Substitutions in an antibody Fv against 4a-hydroxytetrahydrobiopterin dehydratase

The target is 4a-hydroxytetrahydrobiopterin dehydratase from Alphaproteobacteria: MENNIKSFFSDNNWDLIDNNKKAKKVFKFKTFTAAFAWMTEVAFEAEKLDHHPDWSNTYNTVNVLLSTHDEDKLTEKDIILASLMDKSFGKHN

The starting Fv, with VH and VL each numbered sequentially, is the first parent sequence: VH: QVQLVQSGAEVKKPGSSVKVSCKASGGIFSKYLIHWVRQAPGQGLEWMGIIVIIFDLAYYNQRFKGRVTITADESTSTAYMELSSLRSEDTAVYYCARSELGNRITLEDAVWGQGTLVTVSS VL: DIVMTQTPLSLSVTPGQPASISCRSSQSLVDSDGNTYLHWYLQKPGQSPQLLIYEGSNRASGVPDRFSGSGSGTDFTLKISRVEAEDVGVYYCMQNDAFPYTFGQGTKLEIK

Structure prediction before any mutation:
Amino acid sequence: MENNIKSFFSDNNWDLIDNNKKAKKVFKFKTFTAAFAWMTEVAFEAEKLDHHPDWSNTYNTVNVLLSTHDEDKLTEKDIILASLMDKSFGKHN
Amino acid sequence: QVQLVQSGAEVKKPGSSVKVSCKASGGIFSKYLIHWVRQAPGQGLEWMGIIVIIFDLAYYNQRFKGRVTITADESTSTAYMELSSLRSEDTAVYYCARSELGNRITLEDAVWGQGTLVTVSS
Amino acid sequence: DIVMTQTPLSLSVTPGQPASISCRSSQSLVDSDGNTYLHWYLQKPGQSPQLLIYEGSNRASGVPDRFSGSGSGTDFTLKISRVEAEDVGVYYCMQNDAFPYTFGQGTKLEIK
């Protein structure tokens, strides 16, 4: 459901792109070590979910892109992963 | 063989809350997702929300905005659904149903509880 | 929310005769790979719902072959080739394409 997915991501400050098929968000931290620790925490959760982000890190900034590649759209797994990212980010700030 | 056993029927007054339990046996509880679905007398099925046990994350049908809380206790393998500010139209049978994480979350091989009748009357 | 609309809401069928139930969704439930996020359930009197058809056309374990599902996009059909007394109950379509998951209104099947 694209409308409910749209409302979830917009309410949580994620940008919908590619005709609402992908969601992106930038996370900024105080230090590189905080960014890396956050990425490590998220990586464990992504592995449990069997759903992984497309992301990059430069110093204290992590750029995240979420999609369900084999369905060419956003799914509930993207919602769950985004929730885990936002929850974990709150702990680092 | 997974089984879900729900708490017994309840009679509640308008404005109060109800908390329905759903105890799972068999399998690995932390791998479960527990859905809550209700059915008013003579009416259809309405999906209320879900908890992803391993992450302690709950997602709700927005029509219940702010009135539903879904939780789980791994130590007792029990999920809970609490509905607050009860009204007469909340009279329904409340079901829990178990699924597992896969490529998509689904009810296709779900195990259903027996249902819990909640009656809201003056 | 994805709206699921069933027709008819009630059927009264002579045993041995066919039955057909339609379900329409407010948006496509089929992805570009052909995966279908539409399922059919039967709730027999006094029981919890049980799966009949998953992913549009696949019969669940133990479901007789007189039940079949078809359709694509937004239009789906459940057919019973020869209705039997044990088929009495309410039939629901359901989508798991996106939260919130939603059901059709139900179609009550009765025996004449």
């Amino acid at each position: 459901m694209e409308n409910n997915i749209k409302s979830f991501f917009s309410d949580n400050n994620w940008d919908l792109i590619d005709n609402n098929k992908k969601a992106k968000k930038v996370f900024k931290f105080k230090t590189f070590t905080a960014a890396f620790a956050w990425m490590t925490e998220v990586a464990f959760e992504a592995e449990k979910l069997d759903h992984h982000p497309d992301w990059s890190n430069t110093y204290n900034t992590v750029n995240v892109l979420l999609s369900t590649h084999d369905e060419d759209k956003l799914t509930e797994k993207d919602i769950i992963l985004a929730s885990l990212m936002d929850k974990s980010f709150g702990k680092h700030n | 063989q997974v089984q879900l056993v729900q708490s017994g029927a309840e009679v509640k007054k308008p404005g109060s809350s109800v908390k329905v339990s759903c105890k799972a046996s068999g399998g690995i509880f932390s791998k479960y997702l527990i859905h809550w679905v209700r059915q008013a007398p003579g009416q259809g099925l309405e999906w209320m929300g879900i908890i992803v046990i391993i992450f302690d994350l709950a997602y709700y049908n927005q029509r219940f905005k702010g009135r539903v809380t879904i939780t789980a206790d791994e130590s007792t393998s029990t999920a809970y659904m609490e509905l607050s500010s009860l009204r007469s139209e909340d009279t329904a049978v409340y079901y829990c149903a178990r699924s597992e994480l896969g490529n998509r979350i689904t009810l296709e091989d779900a195990v259903w509880g027996q249902g819990t009748l909640v009656t809201v009357s003056s | 929310d994805i709206v699921m609309t069933q027709t008819p809401l009630s059927l009264s069928v002579t045993p041995g005769q066919p039955a057909s139930i339609s379900c329409r969704s407010s948006q496509s439930l089929v992805d570009s790979d052909g995966n279908t996020y539409l399922h059919w359930y039967l709730q027999k009197p006094g029981q919890s719902p049980q799966l009949l058809i998953y992913e549009g056309s696949n019969r669940a374990s133990g479901v007789p072959d007189r039940f079949s599902g078809s359709g694509s996009g937004t239009d789906f059909t459940l057919k019973i080739s020869r209705v039997e007394a044990e088929d009495v109950g309410v039939y629901y379509c359901m989508q798991n394409d996106a939260f919130p998951y939603t059901f059709g209104q139900g179609t009550k099947l009765e025996i004449k």

All structures and binding outcomes here are computer predictions, not measurements.

The first variant combines VH I54→L and VH N103→D, and predicted binding is about the same, so the parent sequence stays. VH I54 rests against target K48, which leucine only grazes. VH residue 103 hardly reaches target K77 in either form, and the new negative charge gains no salt bridge.

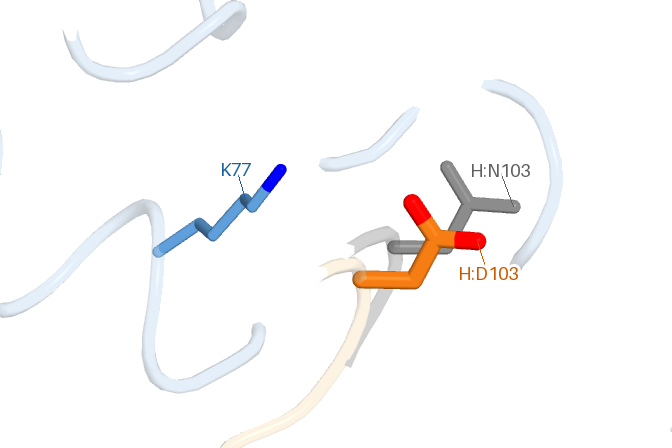
VH N103→D beside target K77, with the old side chain gray, the new one orange and target residues blue. Throughout, dashed lines are the polar contacts of just the one model drawn; the text goes by what most predictions agree on, which may be fewer bonds.

VH F55→W makes predicted binding much weaker. The phenylalanine lies among target E45, K48, L49, I80 and L84, whereas the variant has no reliable bound structure. This partly hydrophobic patch may lack room for the larger ring.

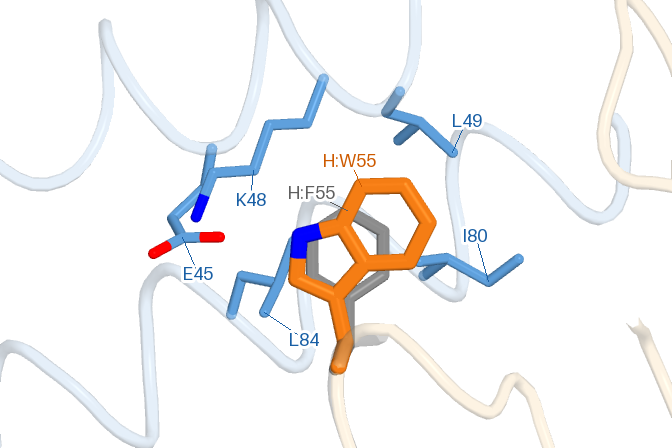
VH F55→W overlaid on the parent pose, with target E45, K48, L49, I80 and L84.

With VH I54→V and VL D33→L, predicted affinity decreases sharply, and the Fv cannot be placed with confidence. Valine may shorten the contact with target K48, while leucine puts a hydrophobic group where aspartate skimmed target D70. Either could be responsible.

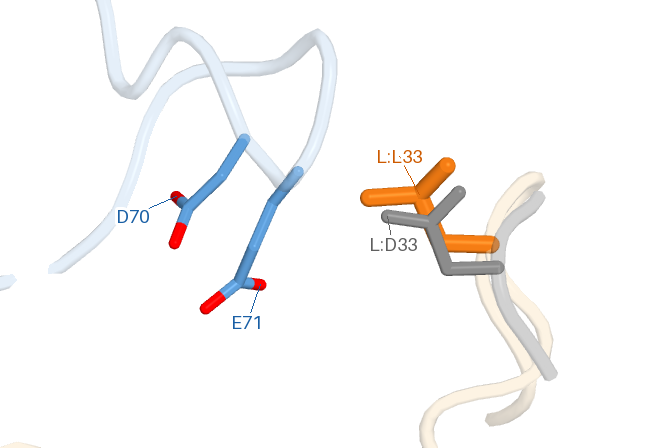
VL D33→L overlaid on the parent pose, near target D70 and E71.

VH V52→P is predicted to be very harmful, leaving the binding mode uncertain. The valine's faint contact with target I80 hardly explains this. Proline restricts the backbone and may distort CDR-H2.

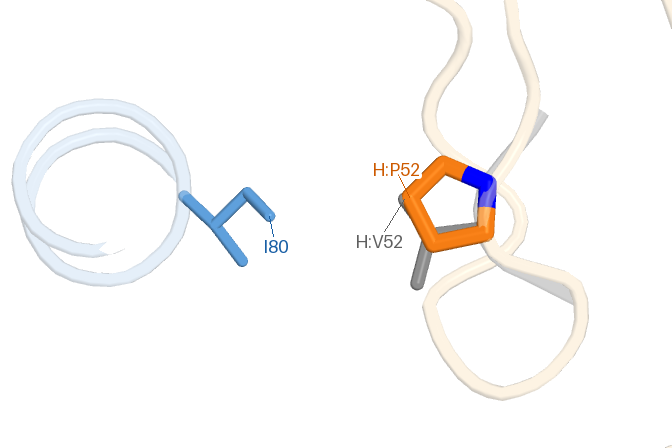
VH V52→P overlaid on the parent pose, near target I80.

Pairing VH L101→R with VL Y101→F leaves the modelled interaction about as strong, and neither is kept. Their respective contacts with target L49 and, faintly, E76 fade as the Fv shifts. VH D56 gains a salt bridge to target K87 while VH R104 loses one to target E71, changes that may offset each other.

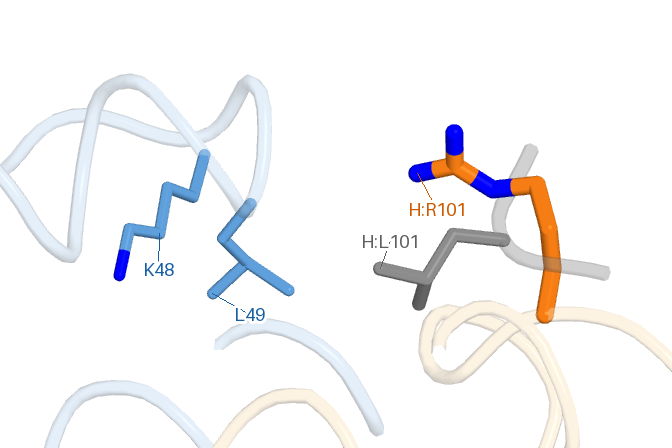
VH L101→R beside target K48 and L49.

After VL Y37→N, predicted binding is far weaker, with no dependable complex. The tyrosine hydrogen-bonds to target E71, and asparagine, although polar, is probably too short to do so.

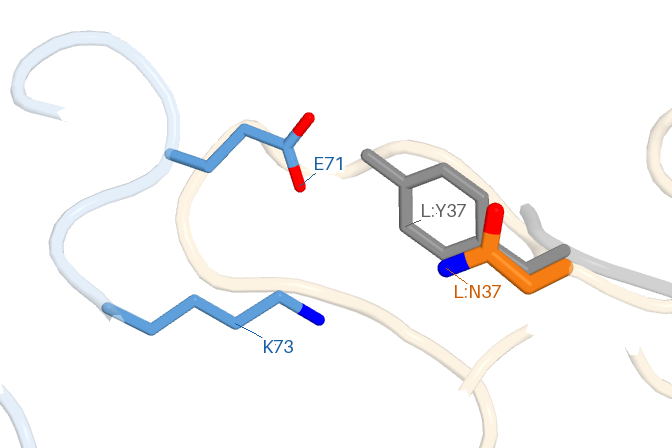
VL Y37→N overlaid on the parent pose, with target E71 and K73.

VH R104→N and VH I105→N together greatly decrease predicted affinity. In the parent, the arginine forms salt bridges with target E71 and E76, and the isoleucine both touches E76 and hydrogen-bonds to it through its backbone. Losing charge, hydrophobic bulk or both may explain why no clear binding mode remains.

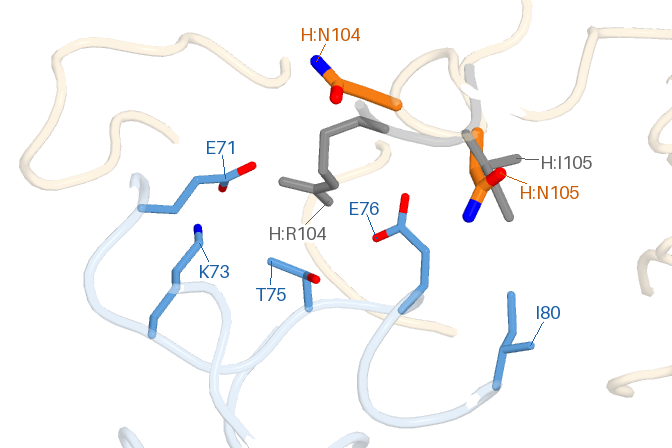
VH R104→N and I105→N overlaid on the parent pose, with target E71, K73, T75, E76 and I80.

On its own, VH L101→R makes predicted binding weaker and the placement uncertain. A charged side chain probably makes a poor partner for target L49, which the leucine touches. The same substitution is tolerated alongside VL Y101→F, suggesting that the VL change compensates.

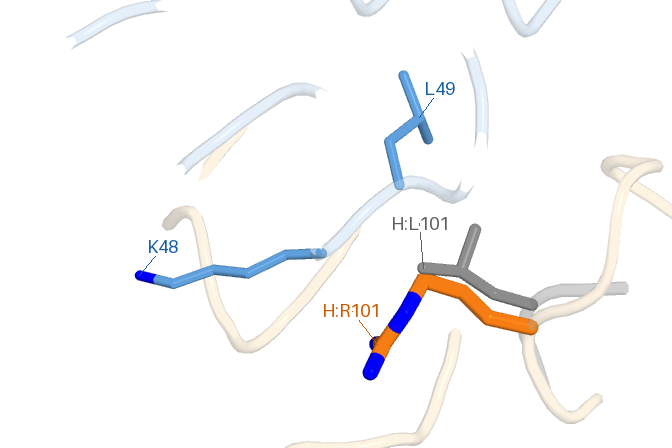
VH L101→R overlaid on the parent pose, with target K48 and L49.

The next variant carries VH F55→H and VH L57→K, and the modelled interaction gets much weaker. The original pair covers target L49, I80, S83 and L84. No trustworthy structure emerges, but polar and charged replacements plausibly suit this largely hydrophobic surface poorly.

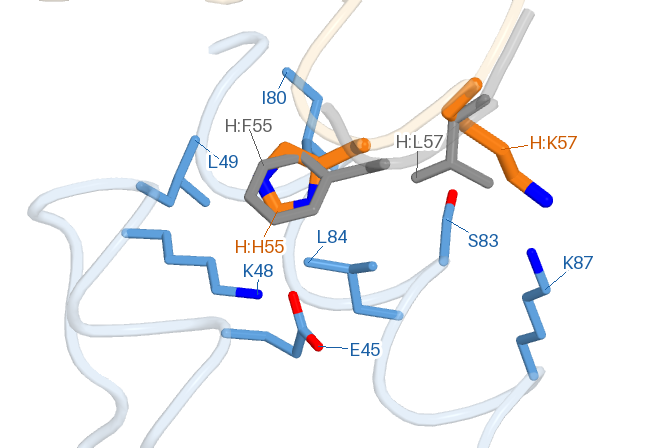
VH F55→H and L57→K overlaid on the parent pose, with target residues including L49, I80, S83 and L84.

VL D97→N is predicted to be strongly harmful and gives no settled complex. The aspartate hydrogen-bonds to the backbone of target M1 and forms a salt bridge with target K73. Asparagine has nearly the same shape, which points to the lost charge.

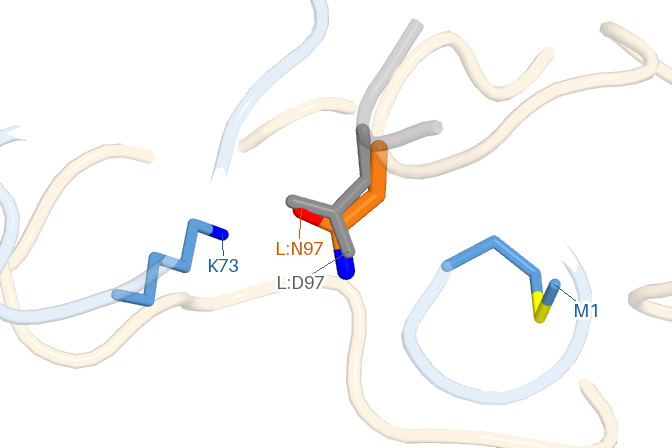
VL D97→N overlaid on the parent pose, with target M1 and K73.

When VL D31→S accompanies VL Y37→F, predicted affinity decreases steeply and the Fv's position becomes unclear. Serine removes a negative charge near target E71, but phenylalanine lacks the hydroxyl that bonds to that glutamate. A need for this bond would fit VL Y37→N too, although the pair does not isolate it.

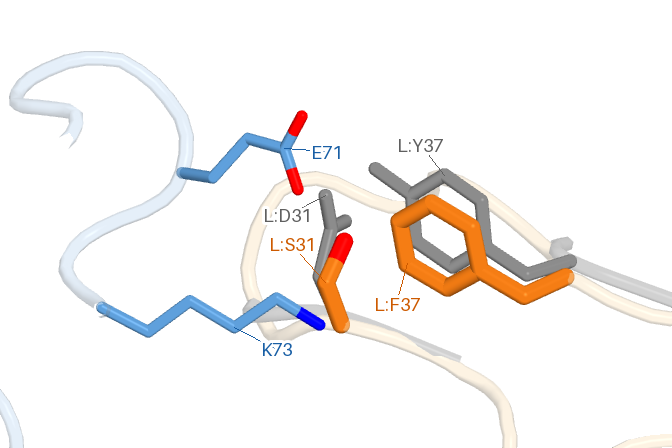
VL Y37→F and D31→S overlaid on the parent pose, with target E71 and K73.

VL D33→R with VL A98→F makes the modelled interaction far weaker, without a reliable structure. The aspartate only brushes target D70, and the alanine target M1 and I5, so lost contacts explain little. The larger side chains may crowd the interface or disturb their loops.

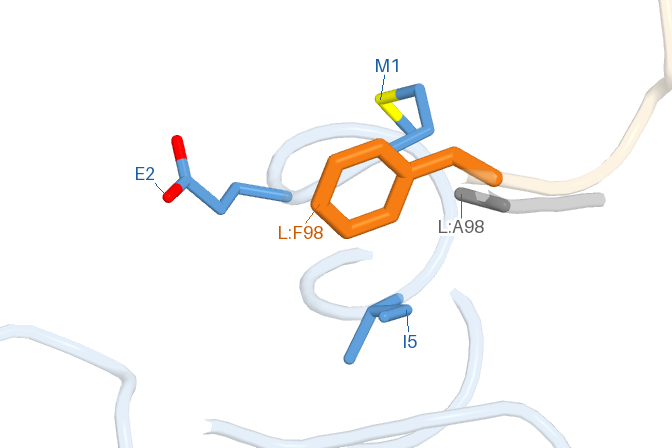
VL A98→F overlaid on the parent pose, with target M1, E2 and I5.

For VH L57→M, predicted binding is much weaker, and no convincing placement is found. Leucine sits against target S83 and L84. Since methionine is also hydrophobic, leucine's branched shape may be what matters.

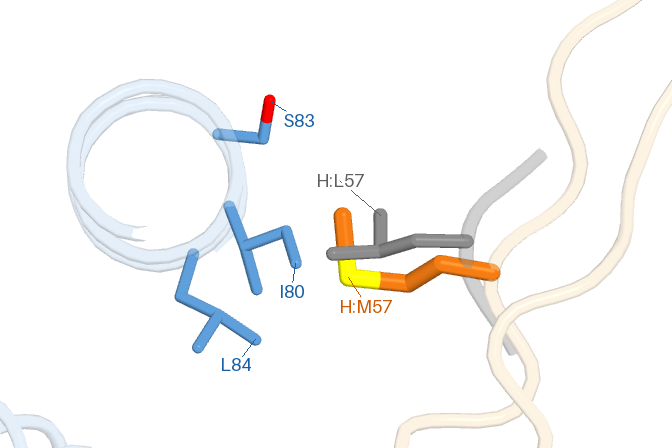
VH L57→M beside target I80, S83 and L84.

VH I105→M is predicted to be harmless but brings no clear gain, and it is not kept. Methionine preserves the packing and backbone hydrogen bond with target E76 and also reaches target I80. VH V52 gains contact with I80 while VH Y59 loses it, so packing seems mainly redistributed.

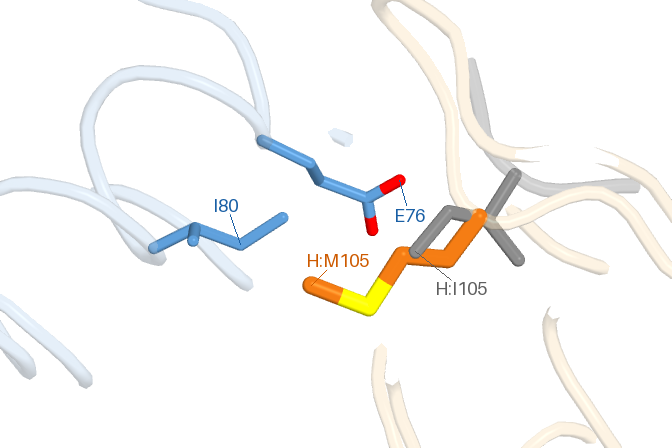
VH I105→M near target E76 and I80, with the parent overlaid on the new pose.

With VL P100→Y, predicted affinity increases, and this variant becomes the parent sequence. Both residues lie against target N4. Elsewhere, VH V52 settles onto target I80 and VL Y37 onto target K73, although VL F99 loses its backbone hydrogen bond to N4. A larger side chain or a freer backbone may let the Fv seat more closely.

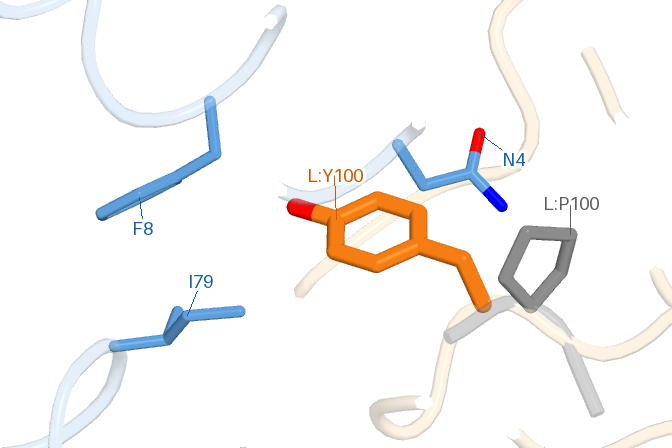
VL P100→Y beside target N4, F8 and I79.

VH R104→K and VL Q27→F together make predicted binding stronger, and both join the parent sequence. Arginine, by now packing only against target E71, gives way to a lysine that skims target E76. Phenylalanine rests on target E2, which glutamine scarcely reached. VL D31 exchanges an unfavorable approach to target E71 for a salt bridge with target K73, while VL Y37 loses its hydrogen bond to E71. Better charge pairing may contribute, but neither substitution can be credited alone.

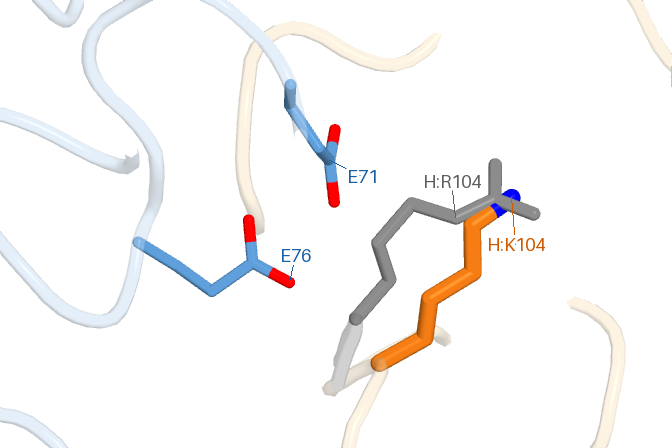
VH R104→K beside target E71 and E76.

On this parent, VL A98→V plus VL F99→Y is predicted to be very harmful. Valine keeps alanine's contacts with target I5 and E76 and adds I79, which VL residue 99 loses. VH I105 also loses its packing and hydrogen bond with target E76, so the added bulk may displace CDR-H3.

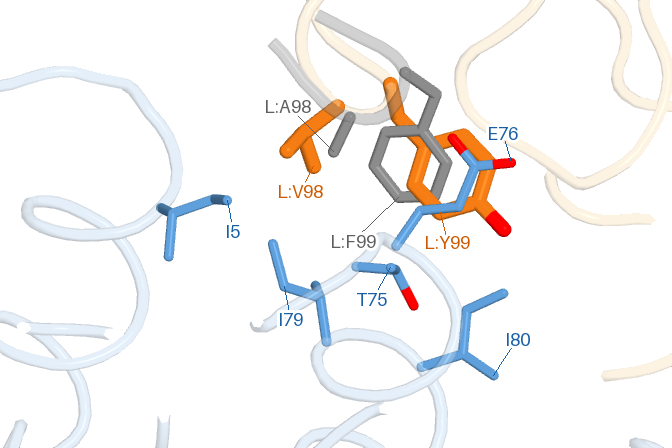
VL A98→V and F99→Y among target I5, T75, E76, I79 and I80.

VL A98→L makes the modelled interaction weaker, so the parent stays. Leucine reaches target T75 and I79 as well as I5 and E76, but VL D31 loses its salt bridge to target K73 and VL D97 its contact with target N3. Extra local packing apparently costs contacts nearby.

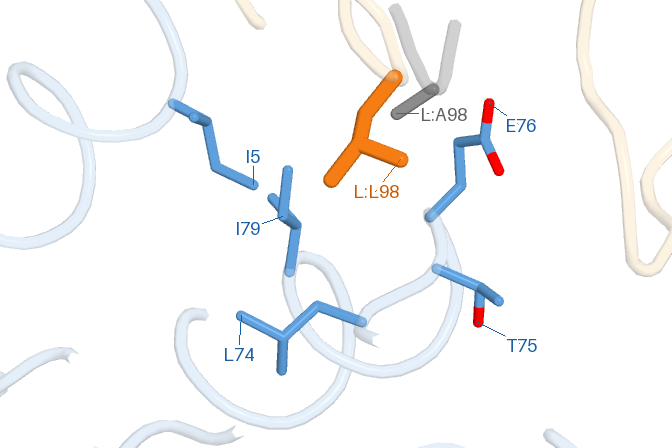
VL A98→L among target I5, L74, T75, E76 and I79.

The best design carries VL P100→Y, VH R104→K and VL Q27→F. Its predicted binding is much stronger than that of the starting Fv, with moderate confidence in the modelled interface.

Its sequence is: VH: QVQLVQSGAEVKKPGSSVKVSCKASGGIFSKYLIHWVRQAPGQGLEWMGIIVIIFDLAYYNQRFKGRVTITADESTSTAYMELSSLRSEDTAVYYCARSELGNKITLEDAVWGQGTLVTVSS VL: DIVMTQTPLSLSVTPGQPASISCRSSFSLVDSDGNTYLHWYLQKPGQSPQLLIYEGSNRASGVPDRFSGSGSGTDFTLKISRVEAEDVGVYYCMQNDAFYYTFGQGTKLEIK

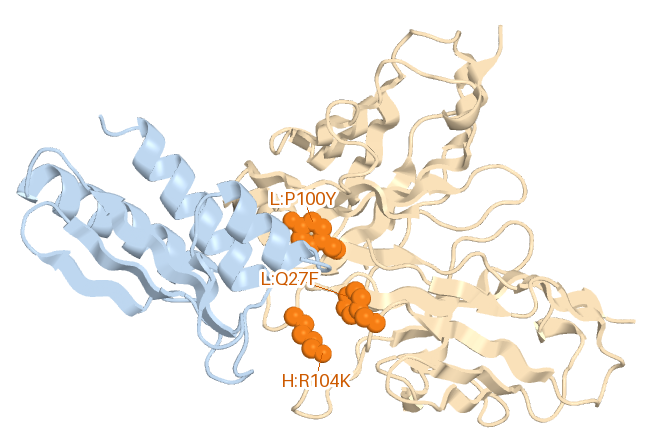
The whole final complex, with the target pale blue, the Fv pale orange and side chains that differ from the start as orange spheres.

Against this target, the predictions favor closely fitted hydrophobic side chains on the helical surface around target L49, I80 and L84: valine at VH 52, phenylalanine at VH 55 and leucine at VH 57. VH Y59 adds a hydrogen bond to target S83, and the backbones of VH G102 and I105 bond to target K77 and E76. Isoleucine or methionine serves at VH 105, and the favored designs keep a positive charge at VH 104.

In VL, the predictions favor aspartate at 31 and tyrosine at 37 facing target K73, aspartate at 97 by target N3 and N4, and a small alanine at 98. Aromatic residues complete the best design, with VL F27 on target E2, VL Y100 on target N4, and VL F99 across target E76, I79 and I80. The predictions argue against proline at VH 52, changes of shape or polarity at VH 55 and 57, arginine alone at VH 101, replacing VL Y37, neutralizing VL D97 and adding bulk at VL 98.